# Tuning a helical minibinder against a ChrR-like cupin

The target was a ChrR-like cupin domain-containing protein from Pseudomonadota. The site lay across a set of β-strands and the neighboring N-terminal segment, where exposed leucines sat among charged and polar side chains.

Target sequence: MKINLLEAKDLDWQDYGADSRFAYPIGYSGALLGYDGDGHIDLLYRWEPGKYCHFHRHLCEVRSTVLKRSLEVITYEDGEEASSTVREAGSYSHMPEGDVHMERGGPEGALVLFNLHAPDGRLTEMLDESGNALKTLTVESVLKQFSH

The binder began as two helices joined by a loop, 63 residues in all: MTEKELKRRMFEARHDEVVALVRESLAANPDYDENELIRDIAEILRDVHEVFDRLLRRLRRAR

Structure prediction before any mutation:
């Protein structure tokens, strides 16, 4: 079993910004830490202050730990916001697949570690505002995106 | 212990080590440098992986 860990100074951060397909202000970045070949993948995500990631549904088991600052998690049910929770540094969350939500950087942004387990290789679905799948993020697509 | 069980425990152990590091580091030094923290997490993940790779190789040889 092989894991490809990158040093912090060598991380390949992929930036995600304003996207005309969405009305909410997107501003975050992600970096791959490693992958073991058995569906276990470790990622870092970083949010700009007050900016959002894409609206999405998890297709795998997700463990996440807020490393710095704070992260707002906004959960949706039946197409409407059901709850909003702020996670401070040190907060751990373990979510099964199926949750539909978005995250938002706190007033100073957020740094979050994600430990994912996707035996079938499916990680997340990016959703439109009606909850329809636009794109599926897979282990294969992540490895391609972050390998160079 | 089966290979599947060992791999599951490896995943949980790398999470547990990272969570322990974060909690201890924030309690002792809330101003922990972000780049240093990222580096330390990557090192912990590699170390945990290496230990479990050793155990997995031993399990395979015993069978």
């Amino acid at each position: 079993m092989k894991i490809n860990l990158l040093e912090a100074k060598d991380l390949d951060w992929q930036d995600y910004g304003a996207d005309s397909r969405f009305a909410y202000p997107i501003g975050y970045s992600g970096a791959l830490l490693g992958y073991d070949g058995d569906g276990h993948i470790d990622l870092l995500y970083r949010w700009e202050p007050g900016k959002y990631c894409h609206f999405h549904r998890h297709l795998c088991e997700v463990r996440s730990t807020v490393l710095k600052r704070s992260l707002e998690v906004i959960t949706y049910e039946d197409g409407e916001e059901a709850s909003s929770t702020v996670r401070e540094a040190g907060s751990y969350s373990h979510m099964p697949e199926g949750d539909v939500h978005m995250e938002r950087g706190g007033p100073e942004g957020a740094l979050v570690l994600f430990n994912l387990h996707a035996p079938d290789g499916r990680l997340t679905e990016m959703l439109d505002e009606s909850g329809n799948a636009l794109k599926t993020l897979t282990v294969e697509s992540v490895l391609k995106q972050f390998s160079h | 212990m089966t290979e599947k069980e060992l791999k599951r425990r490896m995943f949980e152990a790398r999470h547990d080590e990272v969570v322990a590091l974060v909690r201890e580091s924030l309690a002792a030094n809330p101003d922990y440098d972000e780049n240093e923290l990222i580096r330390d997490i990557a090192e912990i993940l590699r170390d945990v992986h290496e230990v479990f790779d050793r155990l997995l190789r031993r399990l395979r040889r015993a069978r």

Binder helix 1 ran past target Asp38, His40, Asp42, Arg63 and Tyr92, while helix 2 covered target Leu33, Leu44, Leu67 and Leu111 and reached the target's N-terminus. All structures and binding outcomes here were predicted by a model, with nothing measured experimentally. Each variant was compared with its parent, the best design up to that point.

## 1. Y32E+E34V

Y32E+E34V came out far behind the starting design in the prediction. Tyr32, in the binder's loop, had made a backbone hydrogen bond to target Lys68, while Glu34 on helix 2 had paired with target Arg69 and rested on Leu111. The variant could not be placed with confidence. Valine cannot form that salt bridge, a plausible cost, though the swaps were not tested separately.

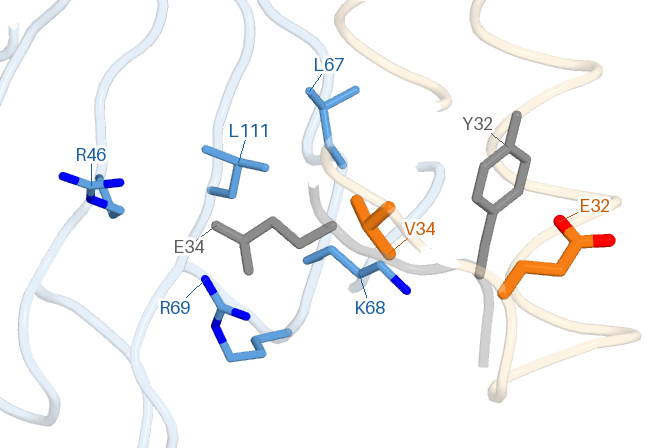
Binder swaps Y32E and E34V, overlaid on the parent's pose near target Lys68, Arg69 and Leu111, with old side chains gray, new ones orange and target residues blue. These views use one predicted model apiece and draw its polar contacts as dashes; some don't hold up in repeat predictions, and the text doesn't count them.

## 2. M10H+H49I

With M10H+H49I, the prediction fell far behind the parent. Binder Met10 on helix 1 had only grazed target Asp36, and His49 on helix 2 had lain against target Met1 and Ile3. Isoleucine might seem suited to such greasy neighbors, but no reliable pose emerged, and the old contacts did not explain the loss.

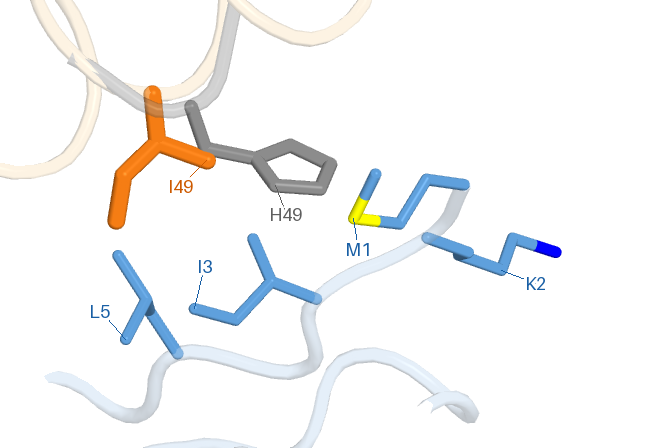
Binder H49I, overlaid on the parent's pose beside target Met1, Lys2, Ile3 and Leu5.

## 3. V18A+I38M

V18A+I38M finished far behind. Binder Val18 had touched target Leu113, and binder Ile38 had nestled among target Ala8, Leu44 and Leu111. Alanine offers less hydrophobic surface, and methionine replaces a compact branched side chain with a flexible one. Either could have spoiled the fit against the leucines, but the variant's placement was too uncertain to tell.

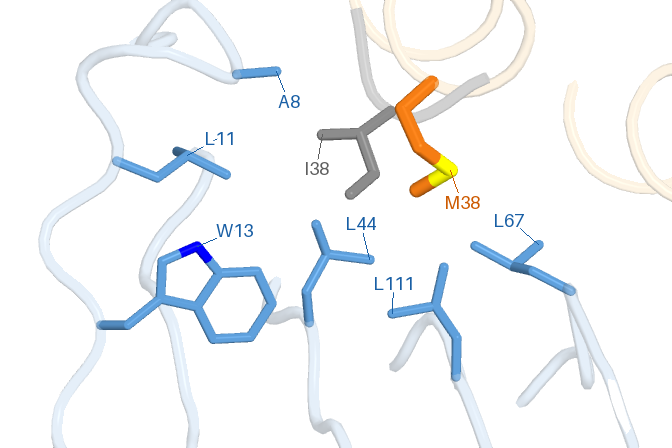
Binder I38M, overlaid on the parent's pose among target Ala8, Leu11, Leu44 and Leu111.

## 4. D31L+R39K

The prediction put D31L+R39K far behind the parent. Asp31 in the binder's loop had merely brushed target Lys68, as Arg39 on helix 2 had brushed target Ala8. Such light contacts did not account for the loss of a dependable pose. Aspartate often stabilizes turns, so the binder's own loop may have suffered.

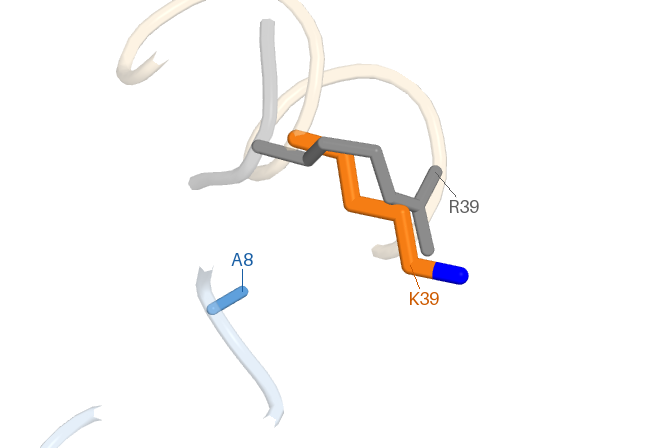
Binder R39K, overlaid on the parent's pose next to target Ala8.

## 5. S25V+L59A

S25V+L59A came out behind, by a less drastic margin. Neither binder Ser25 on helix 1 nor Leu59 on helix 2 had kept a consistent contact with the target, yet the variant had no convincing placement. The interface offered no explanation, although an effect on the helices themselves was possible.

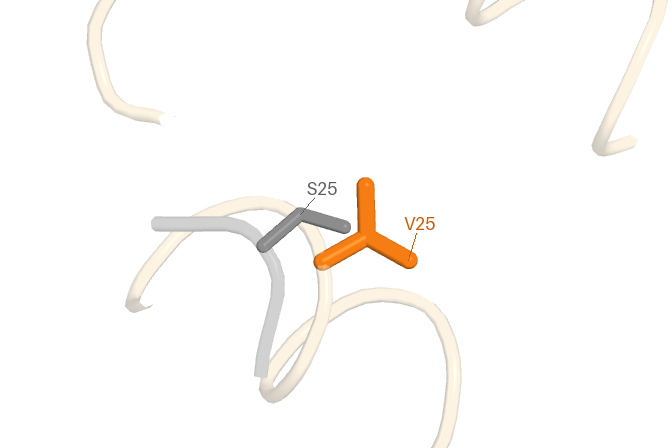
Binder S25V, with no target residue near enough to be drawn.

## 6. R14L+H15Y

The R14L+H15Y variant trailed the parent by a wide margin. On binder helix 1, Arg14 had formed a salt bridge with target Asp42, and His15 had leaned on target Arg63 and Tyr92. The swaps removed a charge and enlarged the adjacent ring at once. With no trustworthy model of the complex, their effects could not be separated.

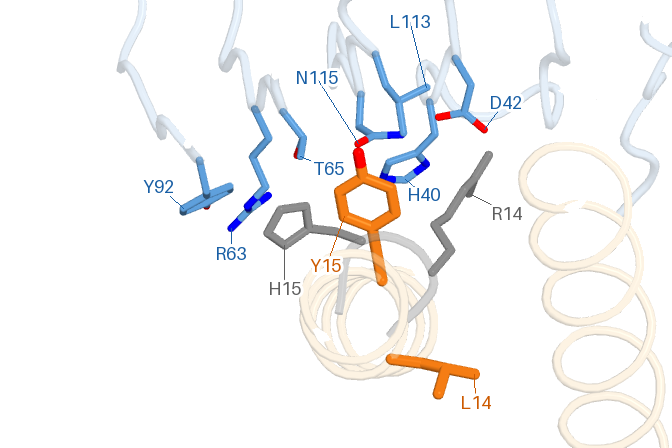
Binder R14L and H15Y, overlaid on the parent's pose near target Asp42, Arg63 and Tyr92.

## 7. V22S+E34M

V22S+E34M landed far behind in the prediction. Binder Val22 had skimmed target Thr65, Val66, Leu67 and Gly90, and serine made that spot on helix 1 more polar. At binder position 34, methionine could in principle still cover target Leu111 but could not pair with target Arg69. The pose was uncertain, though a second setback involving Glu34 suggested that its charge mattered.

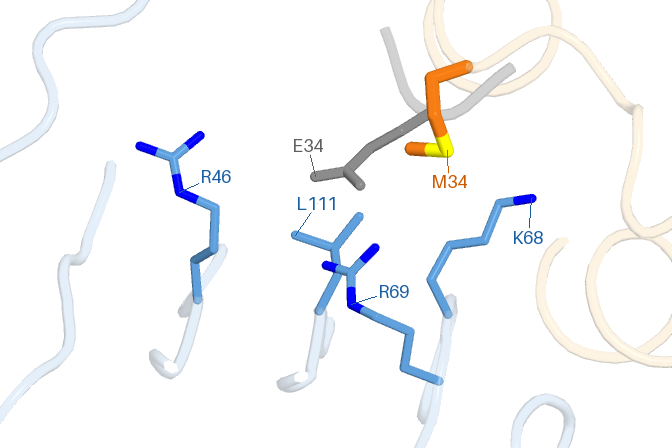
Binder E34M, overlaid on the parent's pose near target Arg46, Arg69 and Leu111.

## 8. L26I+R39E

L26I+R39E came out ahead in the prediction, and both swaps were carried forward. Binder Ile26 sat against target Ala89, much as the leucine had. Where binder Arg39 had hardly reached target Ala8, Glu39 lay against target Glu7 and Ala8 and hydrogen-bonded to the Ala8 backbone. Target Ala8 begins a short helix, where exposed backbone amides tend to welcome a carboxylate, which may have outweighed the like charge of Glu7.

Elsewhere, binder Glu34 gained a salt bridge to target Arg46, and the binder's own Arg46 gained a hydrogen bond to the backbone of target Leu5. Binder His49 lost touch with target Ile3. The improvement belonged to the pair, since neither swap was tried alone.

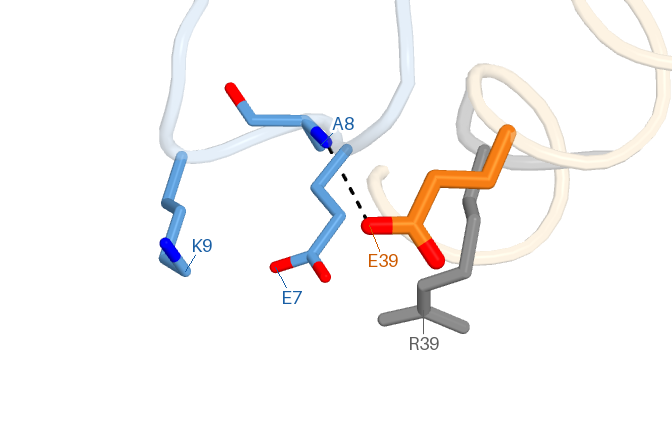
Binder R39E beside target Glu7, Ala8 and Lys9.

## 9. E34V+D53S

Against the new parent, E34V+D53S fell far behind. Binder Glu34 had been bridging target Arg46 and Arg69, and binder Asp53, farther along helix 2, had paired with target Lys2. The variant found no secure pose, probably because it had shed charge pairing at both ends of that helix's contact surface.

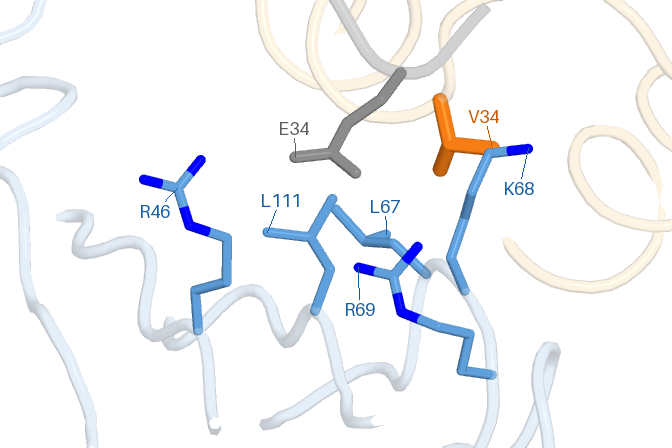
Binder E34V, overlaid on the parent's pose near target Arg46, Arg69 and Leu111.

## 10. R14K+N35H

R14K+N35H ended up far behind the parent. Binder Arg14 had paired with target Asp42, while Asn35 on helix 2 had lightly touched target Ala8. Lysine keeps the charge but lacks arginine's reach and hydrogen-bonding geometry, and histidine is bulkier than asparagine. Either might have mattered, but the complex was too poorly defined to say.

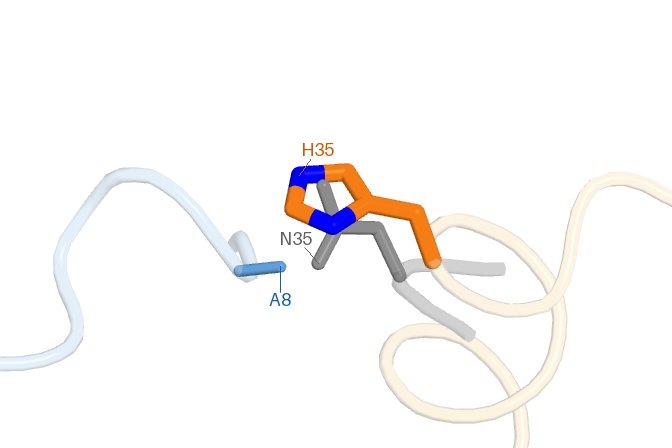
Binder N35H, overlaid on the parent's pose next to target Ala8.

## 11. H15Y+D53S

The prediction left H15Y+D53S far behind. Binder His15 had contacted target Arg63 and Tyr92 and hydrogen-bonded to target Asn115, and binder Asp53 had held its salt bridge to target Lys2. No reliable pose remained. The larger ring may have fitted this parent poorly, or the lost acid may have been responsible.

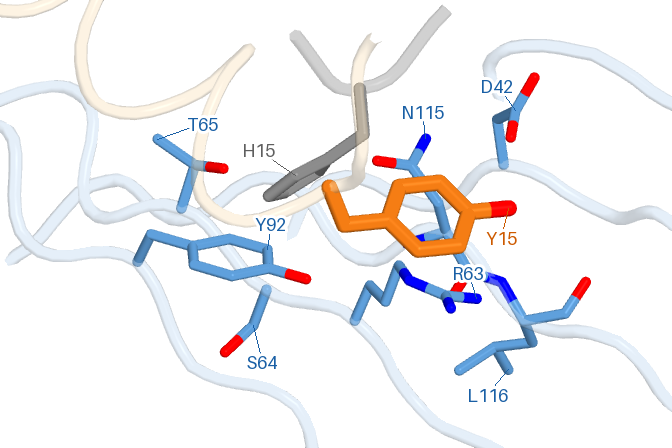
Binder H15Y, overlaid on the parent's pose near target Asp42, Arg63, Tyr92 and Asn115.

## 12. F11Y+N35F

F11Y+N35F came out a long way behind. Binder Phe11 on helix 1 had lain against target His40, Arg63 and Asn115, and binder Asn35 had just reached target Ala8. Both swaps added bulk, a hydroxyl in one case and a whole ring in the other. Crowding was conceivable, but the variant could not be positioned well enough to check.

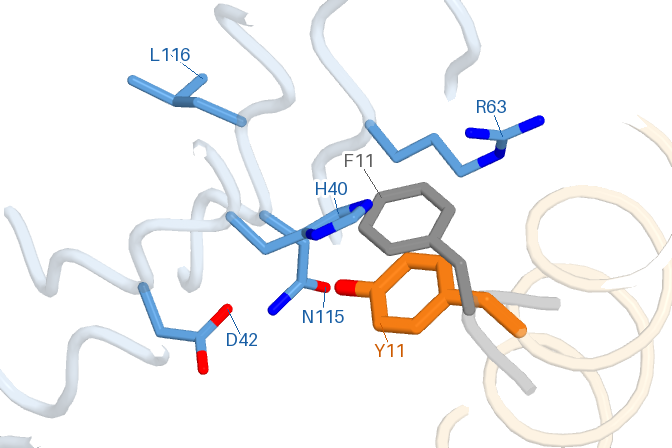
Binder F11Y, overlaid on the parent's pose near target His40, Arg63 and Asn115.

## 13. Y32Q+H49R

Y32Q+H49R moved far ahead in the prediction and became the parent. Binder Gln32 kept the backbone hydrogen bond to target Lys68, which evidently did not need the aromatic ring. Binder His49 had hydrogen-bonded to target Lys2 and touched target Asp36, whereas Arg49 formed a salt bridge with target Asp42. Arginine's length and charge plausibly suited that acidic spot, though the gain could not be assigned to one swap.

Binder Arg14 meanwhile gave up its own bridge to target Asp42. The hydrophobic contacts shifted too: binder Ile26 reached target Leu67, and binder Ile41 took over from Val18 against target Leu113.

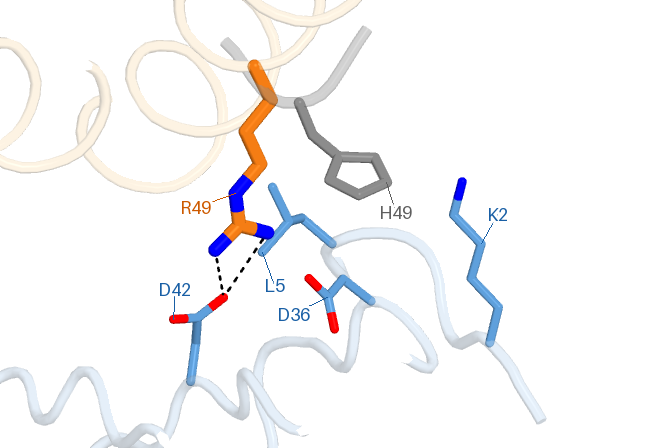
Binder H49R with target Lys2, Leu5, Asp36 and Asp42.

## 14. F11Y+I26A

With F11Y+I26A, the design dropped far behind. Binder Tyr11 kept phenylalanine's contact with target His40 but lost target Arg63. Binder Ile26 had covered target Leu67, Ala89 and Gly90, and alanine held none of them. On helix 2, Asn35 also parted from target Ala8, and Ile38 from target Leu11. Losing the hydrophobic support at position 26 seemed a likely contributor, without clearing the tyrosine.

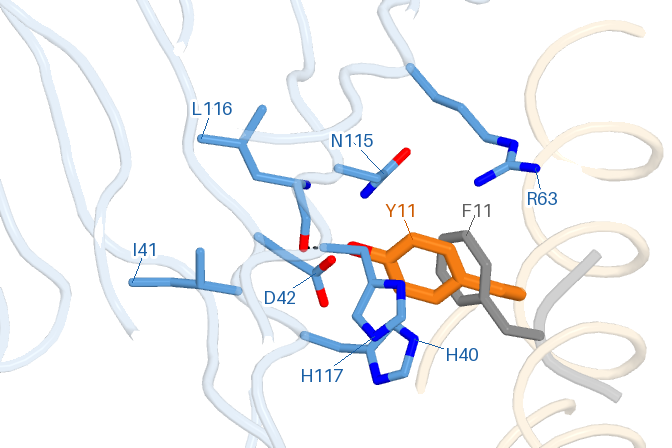
Binder F11Y near target His40, Asp42 and Arg63, with the parent overlaid on the variant's pose.

## 15. V19F+L45K

V19F+L45K was far behind the parent in the prediction. Binder Val19 had touched target Tyr92, and Phe19 added target Arg63 and Asn115. Binder Lys45 kept leucine's contact with target Leu5 and gained a salt bridge to target Asp42. However, binder Glu39 lost target Glu7 and its hydrogen bond to the Ala8 backbone, and binder Ile41 left target Leu113. The larger ring, or a charge beside the leucines, may have bought local contacts at the expense of seating helix 2.

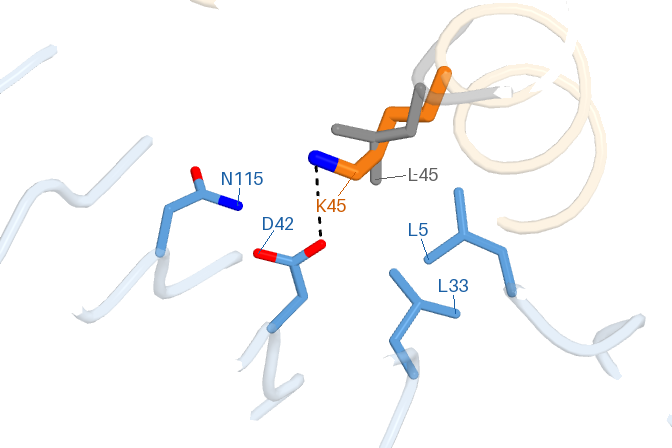
Binder L45K among target Leu5, Leu33, Asp42 and Asn115.

## 16. H15Y+E36D

The H15Y+E36D variant came out ahead and took over as parent. Binder His15 had rested on target Arg63, Tyr92 and Asn115. Tyr15 left Tyr92, kept the others and extended to target His40 and Asp42, hydrogen-bonding to the latter. Binder position 36 had no lasting target contact with either acid. Binder Asp16 now paired with target Arg63, binder Val22 met target Leu113, and binder Leu45 met target Leu33, while binder Arg49 lost its bridge to target Asp42.

The contacts pointed toward the tyrosine, although it was not isolated. H15Y had fallen far behind alongside R14L and D53S in earlier parents, so its value apparently depended on its partner swap or the surrounding interface.

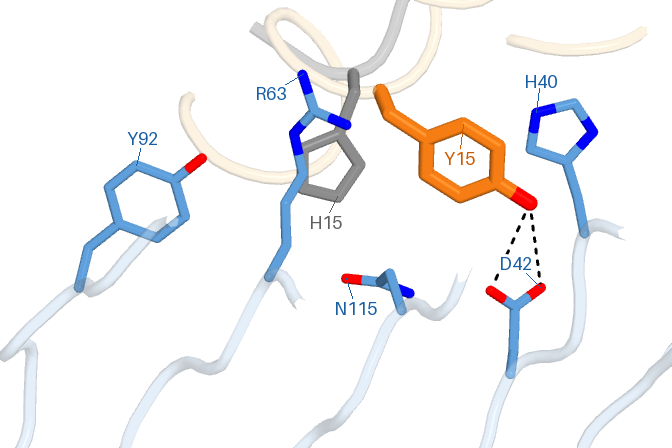
Binder H15Y with target His40, Asp42, Arg63, Tyr92 and Asn115.

## 17. F11Y+R23Q

F11Y+R23Q ran about level with the parent and was not kept. Binder Tyr11 stayed on target His40 and added a hydrogen bond to target Asp38. Binder Gln23 preserved arginine's hydrogen bond to the backbone of target Gly90 but no longer lay on target Tyr92. Binder Asp16 also lost target Arg63, and binder Val22 lost target Leu113, so gains and losses may have canceled.

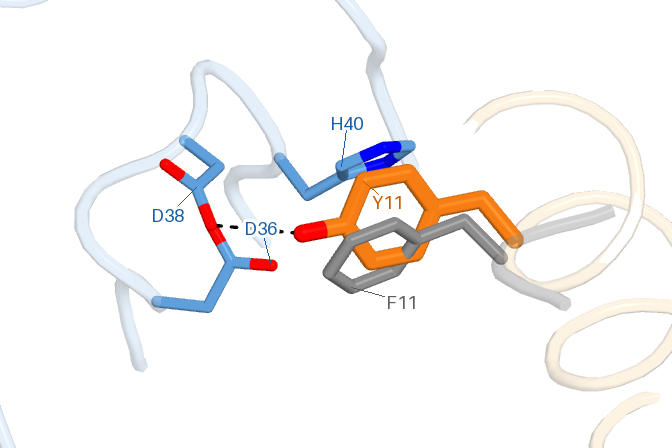
Binder F11Y beside target Asp36, Asp38 and His40.

## 18. F11Y+N35D

The prediction placed F11Y+N35D far behind. Binder Phe11 had contacted target His40, and binder Asn35 had contacted target Ala8, but the variant had no well-defined pose. Because this same parent had tolerated F11Y with R23Q, suspicion fell on N35D. Another acid near binder Glu39 and target Glu7 might have concentrated too much negative charge.

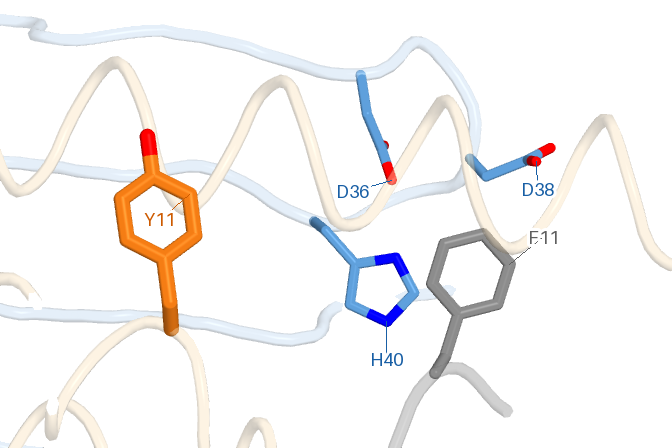
Binder F11Y, overlaid on the parent's pose near target Asp36, Asp38 and His40.

## 19. I41V+R58E

I41V+R58E came out roughly even, leaving the parent in place. Binder Val41 touched target Leu67 and Leu113 as isoleucine had, suggesting that a slightly smaller branched side chain sufficed. Binder position 58, late in helix 2, made no persistent target contact with either charge.

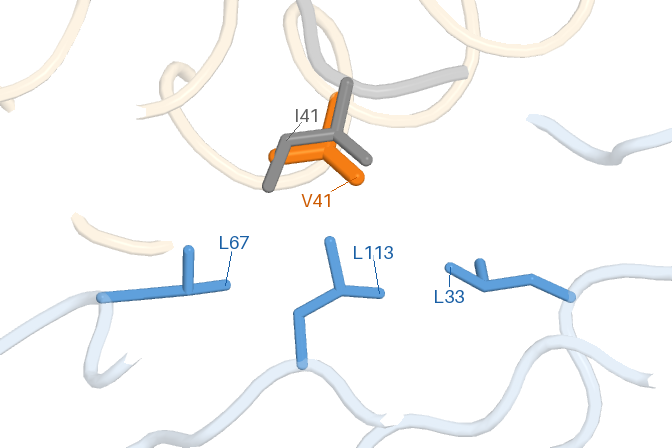
Binder I41V among target Leu33, Leu67 and Leu113.

## The final design and what the target wants

The best design was variant 16, which carried H15Y+L26I+Y32Q+E36D+R39E+H49R. It came out far ahead of the start in the prediction, with a confidently modelled interface.

Final sequence: MTEKELKRRMFEARYDEVVALVRESIAANPDQDENDLIEDIAEILRDVREVFDRLLRRLRRAR

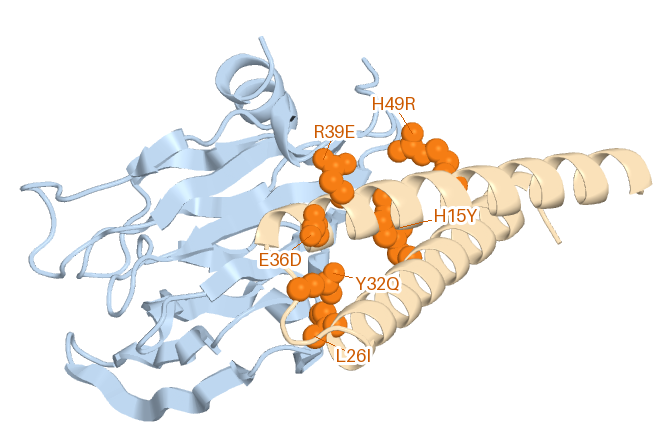
The whole final complex, with the target pale blue, the binder pale orange and side chains that differ from the start as orange spheres.

The predictions favored an aliphatic core over the target's leucines. Binder Val22, Ile26, Leu37, Ile38, Ile41 and Leu45 together covered target Leu5, Leu11, Leu33, Leu44, Leu67, Leu111 and Leu113. Valine was tolerated at binder position 41, but variants with serine at 22, alanine at 26, methionine at 38 or lysine at 45 fell far behind.

Around that core, they favored specific polar partners: binder Glu34 for target Arg46 and Arg69, binder Glu39 for the backbone of target Ala8, and a backbone hydrogen bond from binder position 32 to target Lys68. Target Asp42 had a partner in every parent, first binder Arg14, then Arg49 and finally Tyr15, suggesting that it could be served by either a positive charge or a hydroxyl. In the final model, binder Phe11 rested on target His40, while binder Lys7, Arg14 and Asp16 paired with target Asp38, Asp36 and Arg63, respectively.

The predictions disfavored variants that removed the acid at binder position 34 or 53, replaced Arg14, enlarged Val19, or put a ring or an acid at 35. Every swap came with a partner, so these preferences remained inferences. New local contacts did not help the prediction when the rest of the interface loosened with them.